Scientist: The target is a DUF7480 domain-containing protein from an unclassified Pseudomonas, possibly just one domain of it: MMNKPLVLAAVILVGGCHGGAHAPQAYRAQVAAENGQLCVTLPDTRPGEYLRSLNIEDATTPRQGRVLGYPWQPGQYQPAAAGQCLPLLGYGFEAGHRYNLAVTVAVPDAQAGNGIGSGRFFSASFTLQGQPGAWQVVGEGR

The starting nanobody, numbered sequentially, is: QVQLVESGGGLVQPGRSLRLSCAASGYDLSLLFMAWYRQAPGKQRELVASIANDGLTMYADSVKGRFTISRDNGKNTVYLQMNSLKPEDTAVYYCNVILRDYWGQGTQVTVSS

Structure prediction before any mutation:
Amino acid sequence: MMNKPLVLAAVILVGGCHGGAHAPQAYRAQVAAENGQLCVTLPDTRPGEYLRSLNIEDATTPRQGRVLGYPWQPGQYQPAAAGQCLPLLGYGFEAGHRYNLAVTVAVPDAQAGNGIGSGRFFSASFTLQGQPGAWQVVGEGR
Amino acid sequence: QVQLVESGGGLVQPGRSLRLSCAASGYDLSLLFMAWYRQAPGKQRELVASIANDGLTMYADSVKGRFTISRDNGKNTVYLQMNSLKPEDTAVYYCNVILRDYWGQGTQVTVSS
Repeated sequence: MMNKPLVLAAVILVGGCHGGAHAPQAYRAQVAAENGQLCVTLPDTRPGEYLRSLNIEDATTPRQGRVLGYPWQPGQYQPAAAGQCLPLLGYGFEAGHRYNLAVTVAVPDAQAGNGIGSGRFFSASFTLQGQPGAWQVVGEGR
Repeated sequence: QVQLVESGGGLVQPGRSLRLSCAASGYDLSLLFMAWYRQAPGKQRELVASIANDGLTMYADSVKGRFTISRDNGKNTVYLQMNSLKPEDTAVYYCNVILRDYWGQGTQVTVSS
């Protein structure tokens, strides 16, 4: 059931979405191993954007999700620097597991009820092999 | 398995409102990062709005100020309130669990005089 892009007489068009084909995402995070360390980077961030949350689902059975927050108060915001490895906040990755993640960035706004004026997210999926200090990002990661 | 069912679409005149619902089963929505996408005929699917599991909402520029995404965790449901509808909003609307890449079947919205 799934479908994609444009095929076709009926693409996809028998209800649903697309296969192998990933639904368009507004923005993608990039995930790699650098010197054995897991590195998540955000391309194309904008001035004034700060890291807000790291949302991770371990998609290996049983599935488990976690939301980890970056400091979100004046004087402690962490800039969302494009292309730099972001802090992973001590999340315990495990070898052989498949993960989905989303990183949210936001522009602080003291007049908004939650202190957030606008936001975007970046997402990725990947499979992790190896061990801490010697990770490999493998499988169908994006 | 997570199952998502969208509802609330229909045919309406420009300027009117619709409220879409996305009911989830098989997983607790309070743990999920949800989005609404739409796909018009002949076009790629595009992000419309998202709501993170901490409540942060984000919108495409084309719908800001007109659409509102929200979540009722007690009903395991995500909503899209669509006000001031325009013909350009005509599309099939899908909800999606971003972190799990699961999609619903979609609900058609047609805005036409």

Colleague: Every structure and outcome here is a computed prediction, with no lab measurement behind it.

Scientist: Consider M58E. The binder's Met58, in CDR2, rests against the target's Gly119, Arg120 and Phe121. Does the swap raise, lower or preserve predicted binding?

Colleague: It lowers it, and the mutant has no reliable placement. Even with Arg120 nearby, a charged glutamate probably makes a poor substitute for methionine's nonpolar contact.

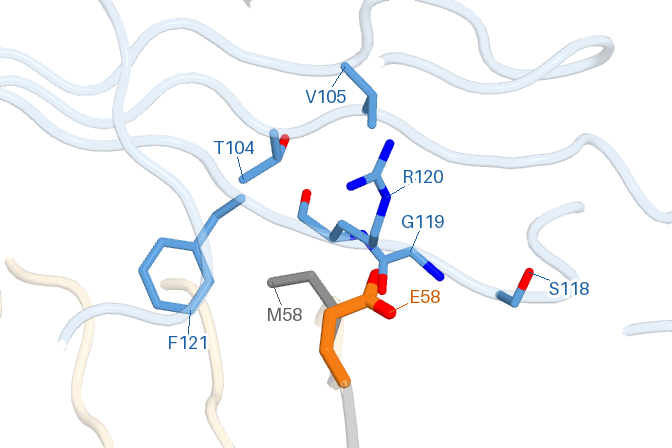
M58E overlaid on the baseline pose near Gly119, Arg120 and Phe121, with the old side chain gray, the new one orange and target residues blue. Only one of the repeated predictions is pictured each time, with dashes for its possible hydrogen bonds; the text follows the consensus of the predictions, so the two can differ.

Scientist: Good or bad for binding: F33L+S50N+R100Y? Phe33 in CDR1 touches the target's Ala102, Thr104 and Phe121, Ser50 in CDR2 grazes Phe121, and Arg100 in CDR3 meets Glu57 and the like-charged Arg63.

Colleague: Bad, by prediction, and the pose becomes uncertain. The mutant loses an aromatic ring at 33 and a positive charge at 100 while enlarging 50, so no single swap can be blamed.

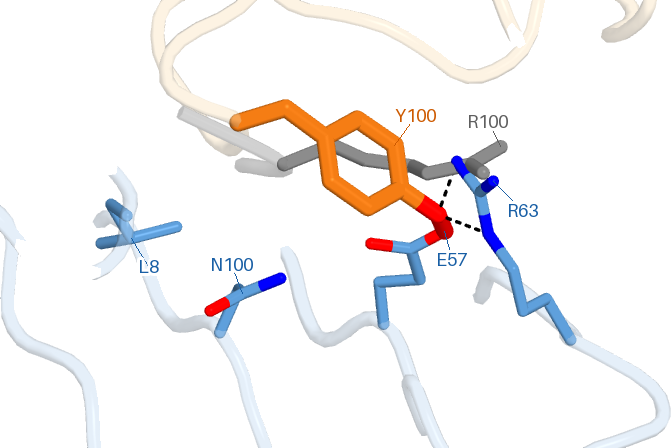
R100Y with the target's Glu57, Arg63 and Asn100.

Scientist: Asp54 in CDR2 forms a salt bridge with the target's Arg52. Were the binder to carry D54W, how would it fare?

Colleague: Likely worse than the baseline, with no convincing docking predicted. Tryptophan is bulky and uncharged, so losing the salt bridge is a plausible cause.

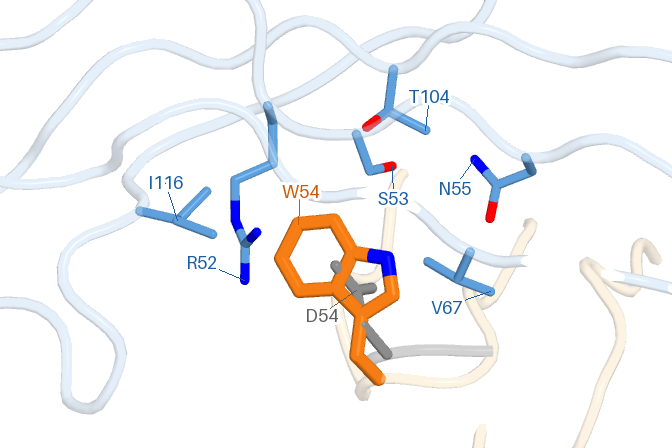
D54W overlaid on the baseline pose near the target's Arg52, Ser53 and Val67.

Scientist: Ile98 in CDR3 leans on the target's Phe121. Could I98F cost the binder some grip?

Colleague: Yes, the predicted grip loosens and no dependable pose emerges. Aromatic rings can pair well, but there may be too little room for another here.

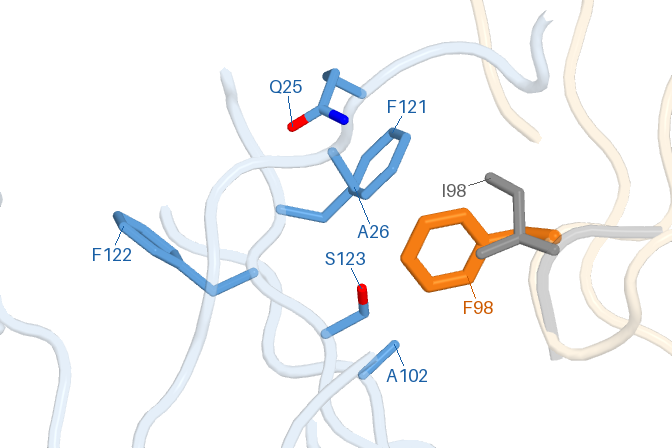
I98F with the target's Ala102, Phe121 and Ser123.

Scientist: Does S50G, at the serine that just brushes the target's Phe121, impair binding?

Colleague: No, predicted binding stays about level, and we keep the baseline. Gly50 also only skims Phe121. As the binder shifts, Phe33 reaches the target's Asn55, while Leu99 gains Ser123 but loses its backbone hydrogen bond to Asn100. The serine hydroxyl seems dispensable.

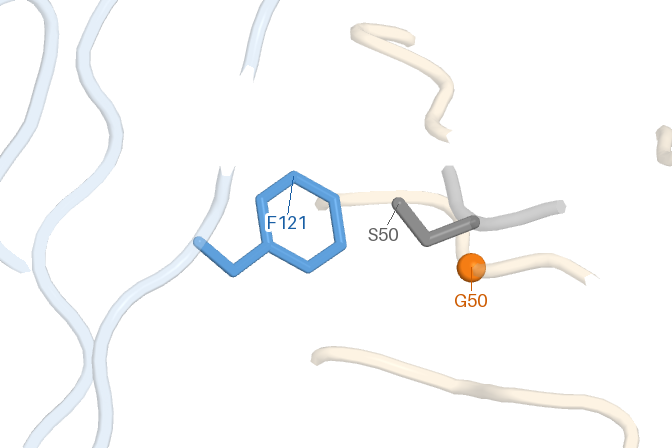
S50G beside the target's Phe121.

Scientist: What's the binding verdict on R100W, replacing the arginine that lies against the target's Glu57 and Arg63?

Colleague: Unfavorable: weaker predicted binding, without a trustworthy pose. Tryptophan removes any repulsion from Arg63, but also the attraction to Glu57, and its rigid bulk may fit poorly.

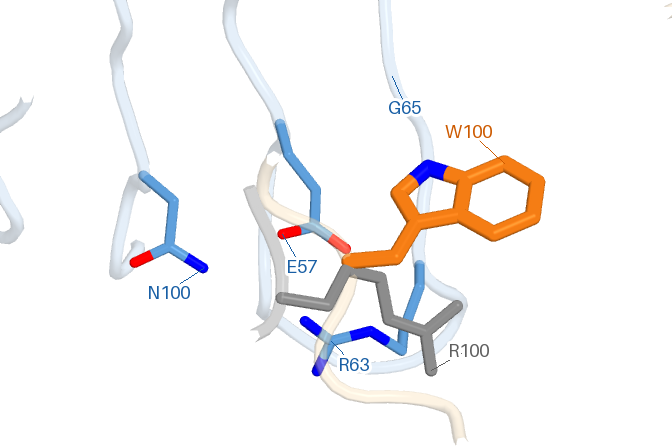
R100W with the target's Glu57, Arg63 and Asn100.

Scientist: Consider F33W, where the phenylalanine sits against the target's Ala102, Thr104 and Phe121. Does binding rise, fall or hold?

Colleague: It is predicted to fall, and the binder's position becomes doubtful. The larger ring system may not fit this patch of strands.

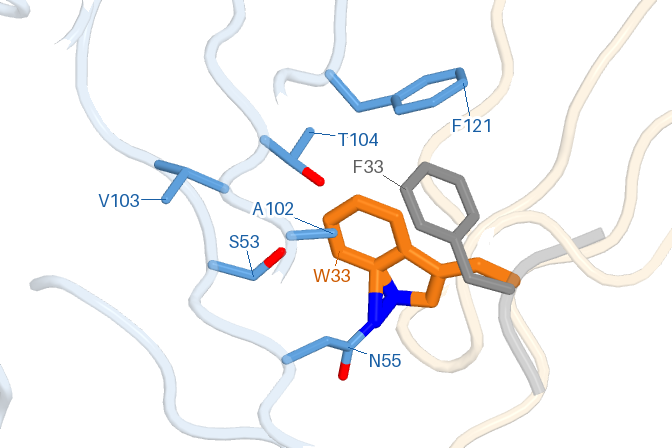
F33W with the target's Ala102, Thr104 and Phe121.

Scientist: Good or bad: S50A+I98V+R100K? Ser50 lightly touches the target's Phe121, Ile98 presses on it, and Arg100 lies by Glu57 and Arg63.

Colleague: Very good in the prediction, and this becomes the baseline. The pose adjusts, with Ala50 and Val98 both against Phe121 and Phe33 gaining the target's Asn55. Lys100 forms a salt bridge with Glu57 and no longer crowds Arg63. Snugger packing and better charge pairing could both contribute, but the credit belongs to the set.

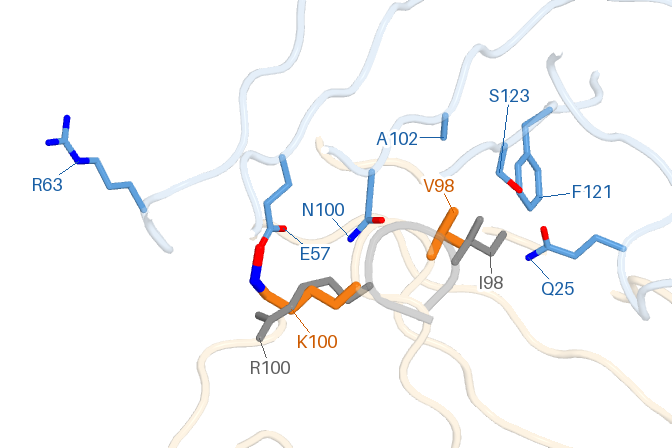
R100K and I98V with the target's Glu57, Arg63 and Phe121.

Scientist: Phe33 now contacts the target's Asn55, Ala102, Thr104 and Phe121. How would F33W fare on this baseline?

Colleague: Likely far worse. Trp33 is modelled against the same residues, but the binder moves. The contacts alone don't explain the drop, though a loss on both backgrounds suggests tryptophan is too large.

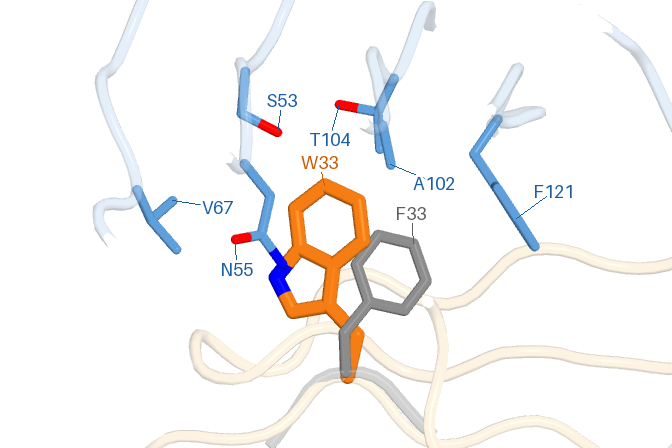
F33W, with the baseline overlaid on the mutant's pose, near the target's Asn55, Ala102, Thr104 and Phe121.

Scientist: Thr57 in CDR2 makes only glancing contact with the target's Asn114 and Ile116. Could T57A cost some grip?

Colleague: No, the predicted grip stays much as before, so the baseline stands. The pose shifts and Ala57 just brushes the target's Gly119. This side chain appears peripheral.

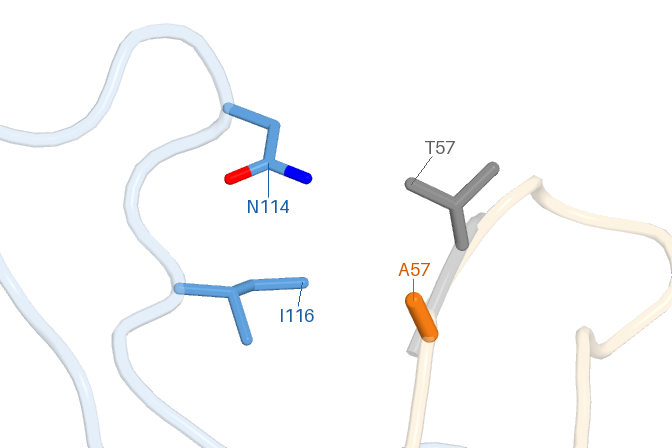
T57A with the target's Asn114 and Ile116.

Scientist: Leu99 in CDR3 touches the target's Asn55, Glu57 and Leu101, and its backbone hydrogen-bonds to Asn100. Does L99A impair binding?

Colleague: Yes, predicted binding is badly impaired. The binder resettles, with Ala99 against Asn100 and its backbone bonding to the target's Ser125 instead. Tyr27 gains a hydrogen bond to the target's Glu57, and Lys100 reaches the target's Asn100, but these don't compensate. Leucine's reach probably anchors the loop across the strands.

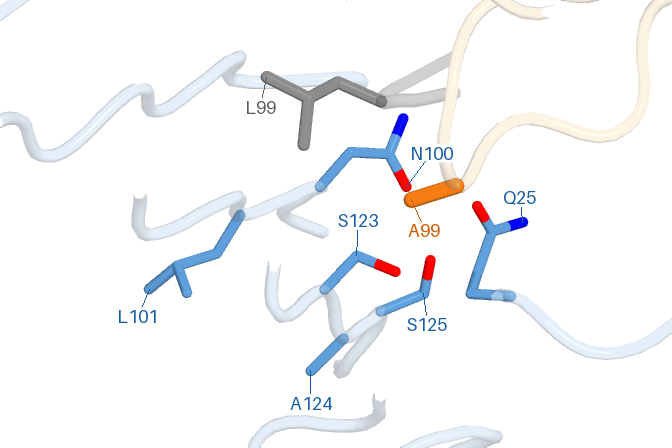
L99A, with the baseline overlaid on the mutant's pose, near the target's Asn100, Leu101 and Ser125.

Scientist: What's the verdict on N53K+T57Y+Y59K, all in CDR2? Asn53 rests on the target's Val67, Thr57 grazes Asn114 and Ile116, and Tyr59 has no lasting contact.

Colleague: Unfavorable: much weaker predicted binding. In the altered pose, Lys53 hardly reaches Val67, Tyr57 skims Gly119 and Lys59 finds no steady partner. A charge beside nonpolar Val67 may be unwelcome, but the swaps can't be separated.

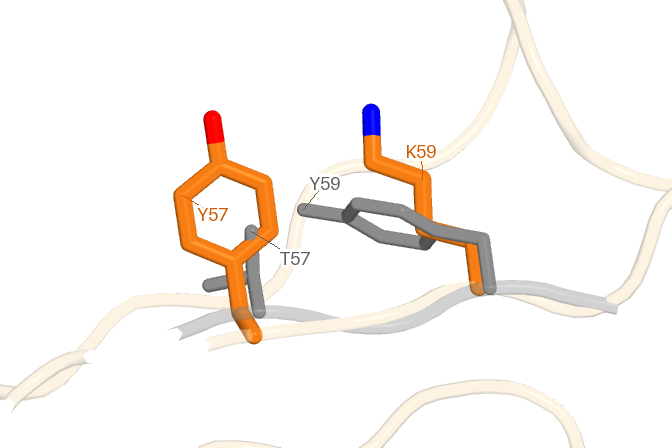
T57Y and Y59K, with the baseline overlaid on the mutant's pose and no target residue close enough to draw.

Scientist: Consider N53V alone, at that same contact with the target's Val67. Does it raise, lower or preserve binding?

Colleague: It raises predicted binding, and we carry it forward as the baseline. The pose shifts and Val53 keeps the contact. A compact nonpolar side chain probably suits Val67 better than a polar amide does.

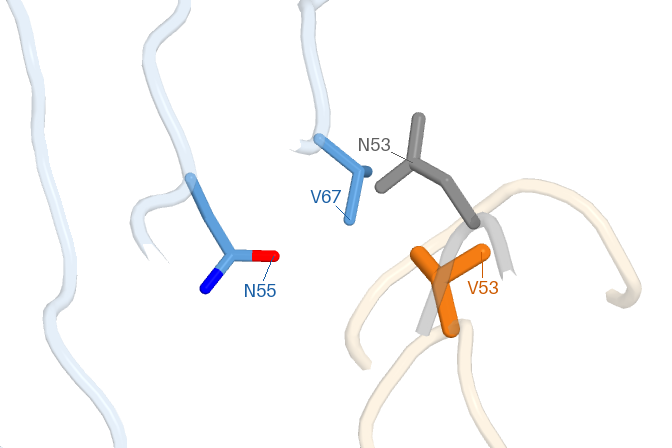
N53V with the target's Asn55 and Val67.

Scientist: Good or bad: L56I? The binder's Leu56, in CDR2, lies across the target's Thr104, Ala106 and Gly119.

Colleague: Very bad, the prediction says. The new isoleucine meets the target's Ile116 instead, and as the binder moves, Leu99 loses a contact with the target's Ile56. The two side chains are the same size, so branching nearer the backbone probably spoils the fit.

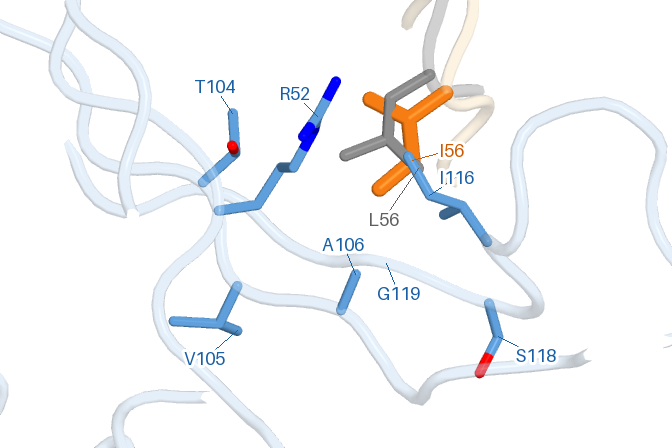
L56I with the target's Thr104, Ala106, Ile116 and Gly119.

Scientist: How would the binder fare with F33L+A50Q+D101N? Phe33 touches the target's Asn55, Ala102, Thr104 and Phe121, Ala50 sits on Phe121, and Asp101 in CDR3 brushes Ala21 and His22.

Colleague: Likely far worse than the baseline, with no credible pose predicted. Like the earlier mutant containing F33L, it removes the ring and puts an amide at 50. Either could disturb packing around Phe121, but neither is isolated, nor is D101N.

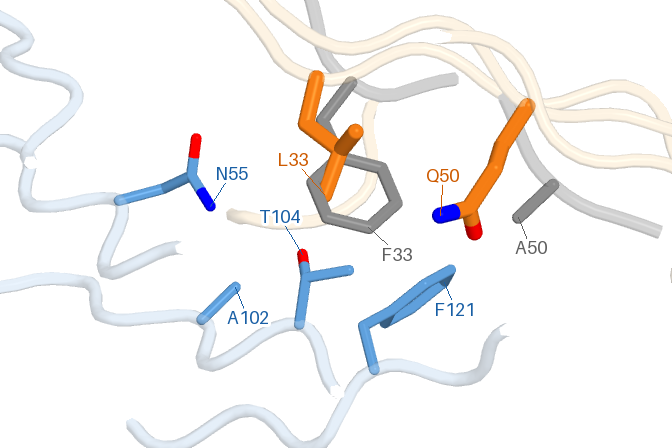
F33L and A50Q with the target's Asn55, Ala102, Thr104 and Phe121.

Scientist: Val53 sits against the target's Val67. Could V53L cost some grip?

Colleague: Yes, the modelled grip loosens. Leu53 still touches Val67, but the pose changes and Leu99 parts from the target's Ile56. Being nonpolar seems insufficient here, as the longer side chain may nudge the binder out of place.

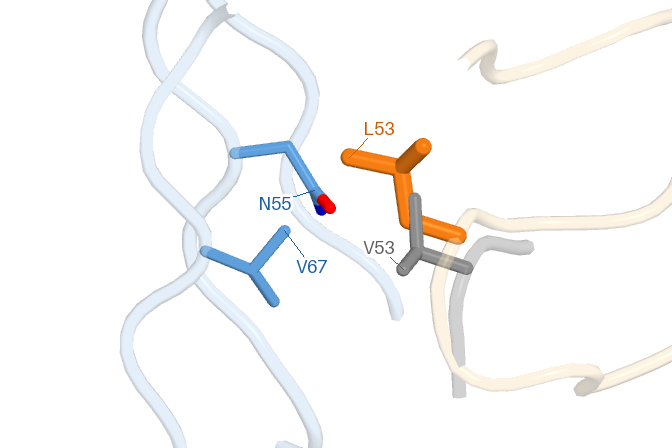
V53L with the target's Asn55 and Val67.

Scientist: Does V98M, at the valine resting on the target's Phe121, impair binding?

Colleague: Yes, severely, according to the prediction. Met98 still meets Phe121, but the binder shifts and neighboring Leu99 loses the target's Asn55, Ile56 and Glu57. As with phenylalanine, a longer side chain at 98 may not fit, here apparently displacing CDR3.

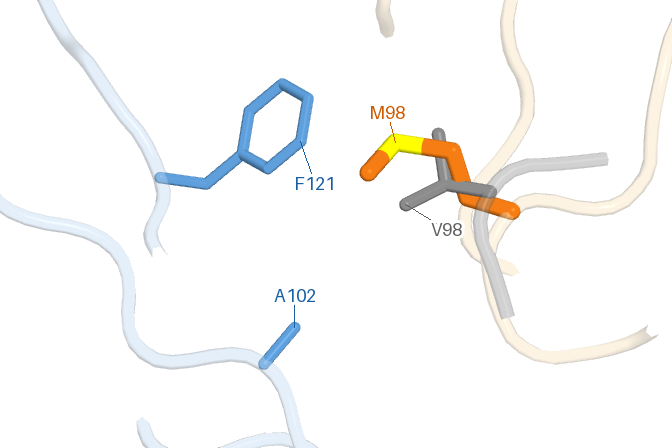
V98M with the target's Ala102 and Phe121.

Scientist: Which design comes out best overall?

Colleague: The one carrying S50A+N53V+I98V+R100K. It has a confidently modelled interface and is predicted to bind far better than the start: QVQLVESGGGLVQPGRSLRLSCAASGYDLSLLFMAWYRQAPGKQRELVAAIAVDGLTMYADSVKGRFTISRDNGKNTVYLQMNSLKPEDTAVYYCNVVLKDYWGQGTQVTVSS

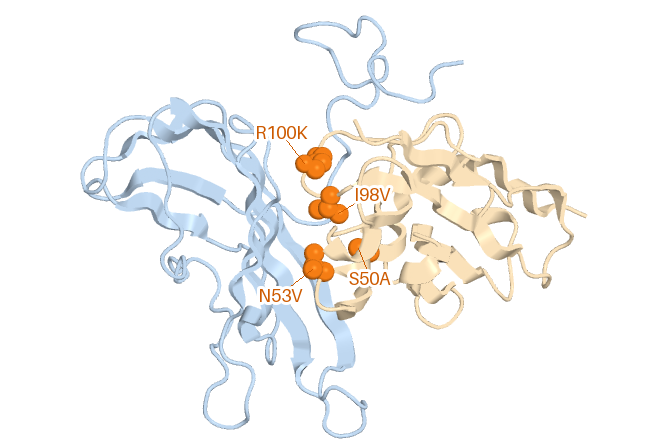
The whole final complex, with the target pale blue, the binder pale orange and side chains that differ from the start as orange spheres.

Scientist: So what does this target want from a binder?

Colleague: The predictions favor closely fitted nonpolar side chains across its strands. The target's Phe121 is the hub, surrounded by the binder's Phe33, Ala50, Met58, Val98 and framework Leu47. That points to phenylalanine at 33, something small at 50, methionine over glutamate at 58 and a short branched residue at 98.

Beyond that hub, they favor Leu99 spanning the target's Asn55 to Glu57 and Asn100 to Ala102, Leu56 against Thr104, Ala106 and Gly119, and compact Val53 against Val67. Asp54 pairs with the target's Arg52 and Lys100 with Glu57, although Ala50, Val98 and Lys100 show their benefit only as a group. Framework Tyr37 adds a hydrogen bond to the target's Gln25, while binder position 57 tolerates alanine.

The predictions disfavor extra bulk at 33, 53 and 98, tryptophan in place of the charges at 54 and 100, trimming Leu99, and changing the branching at 56. On this surface, shape appears to matter as much as nonpolar character.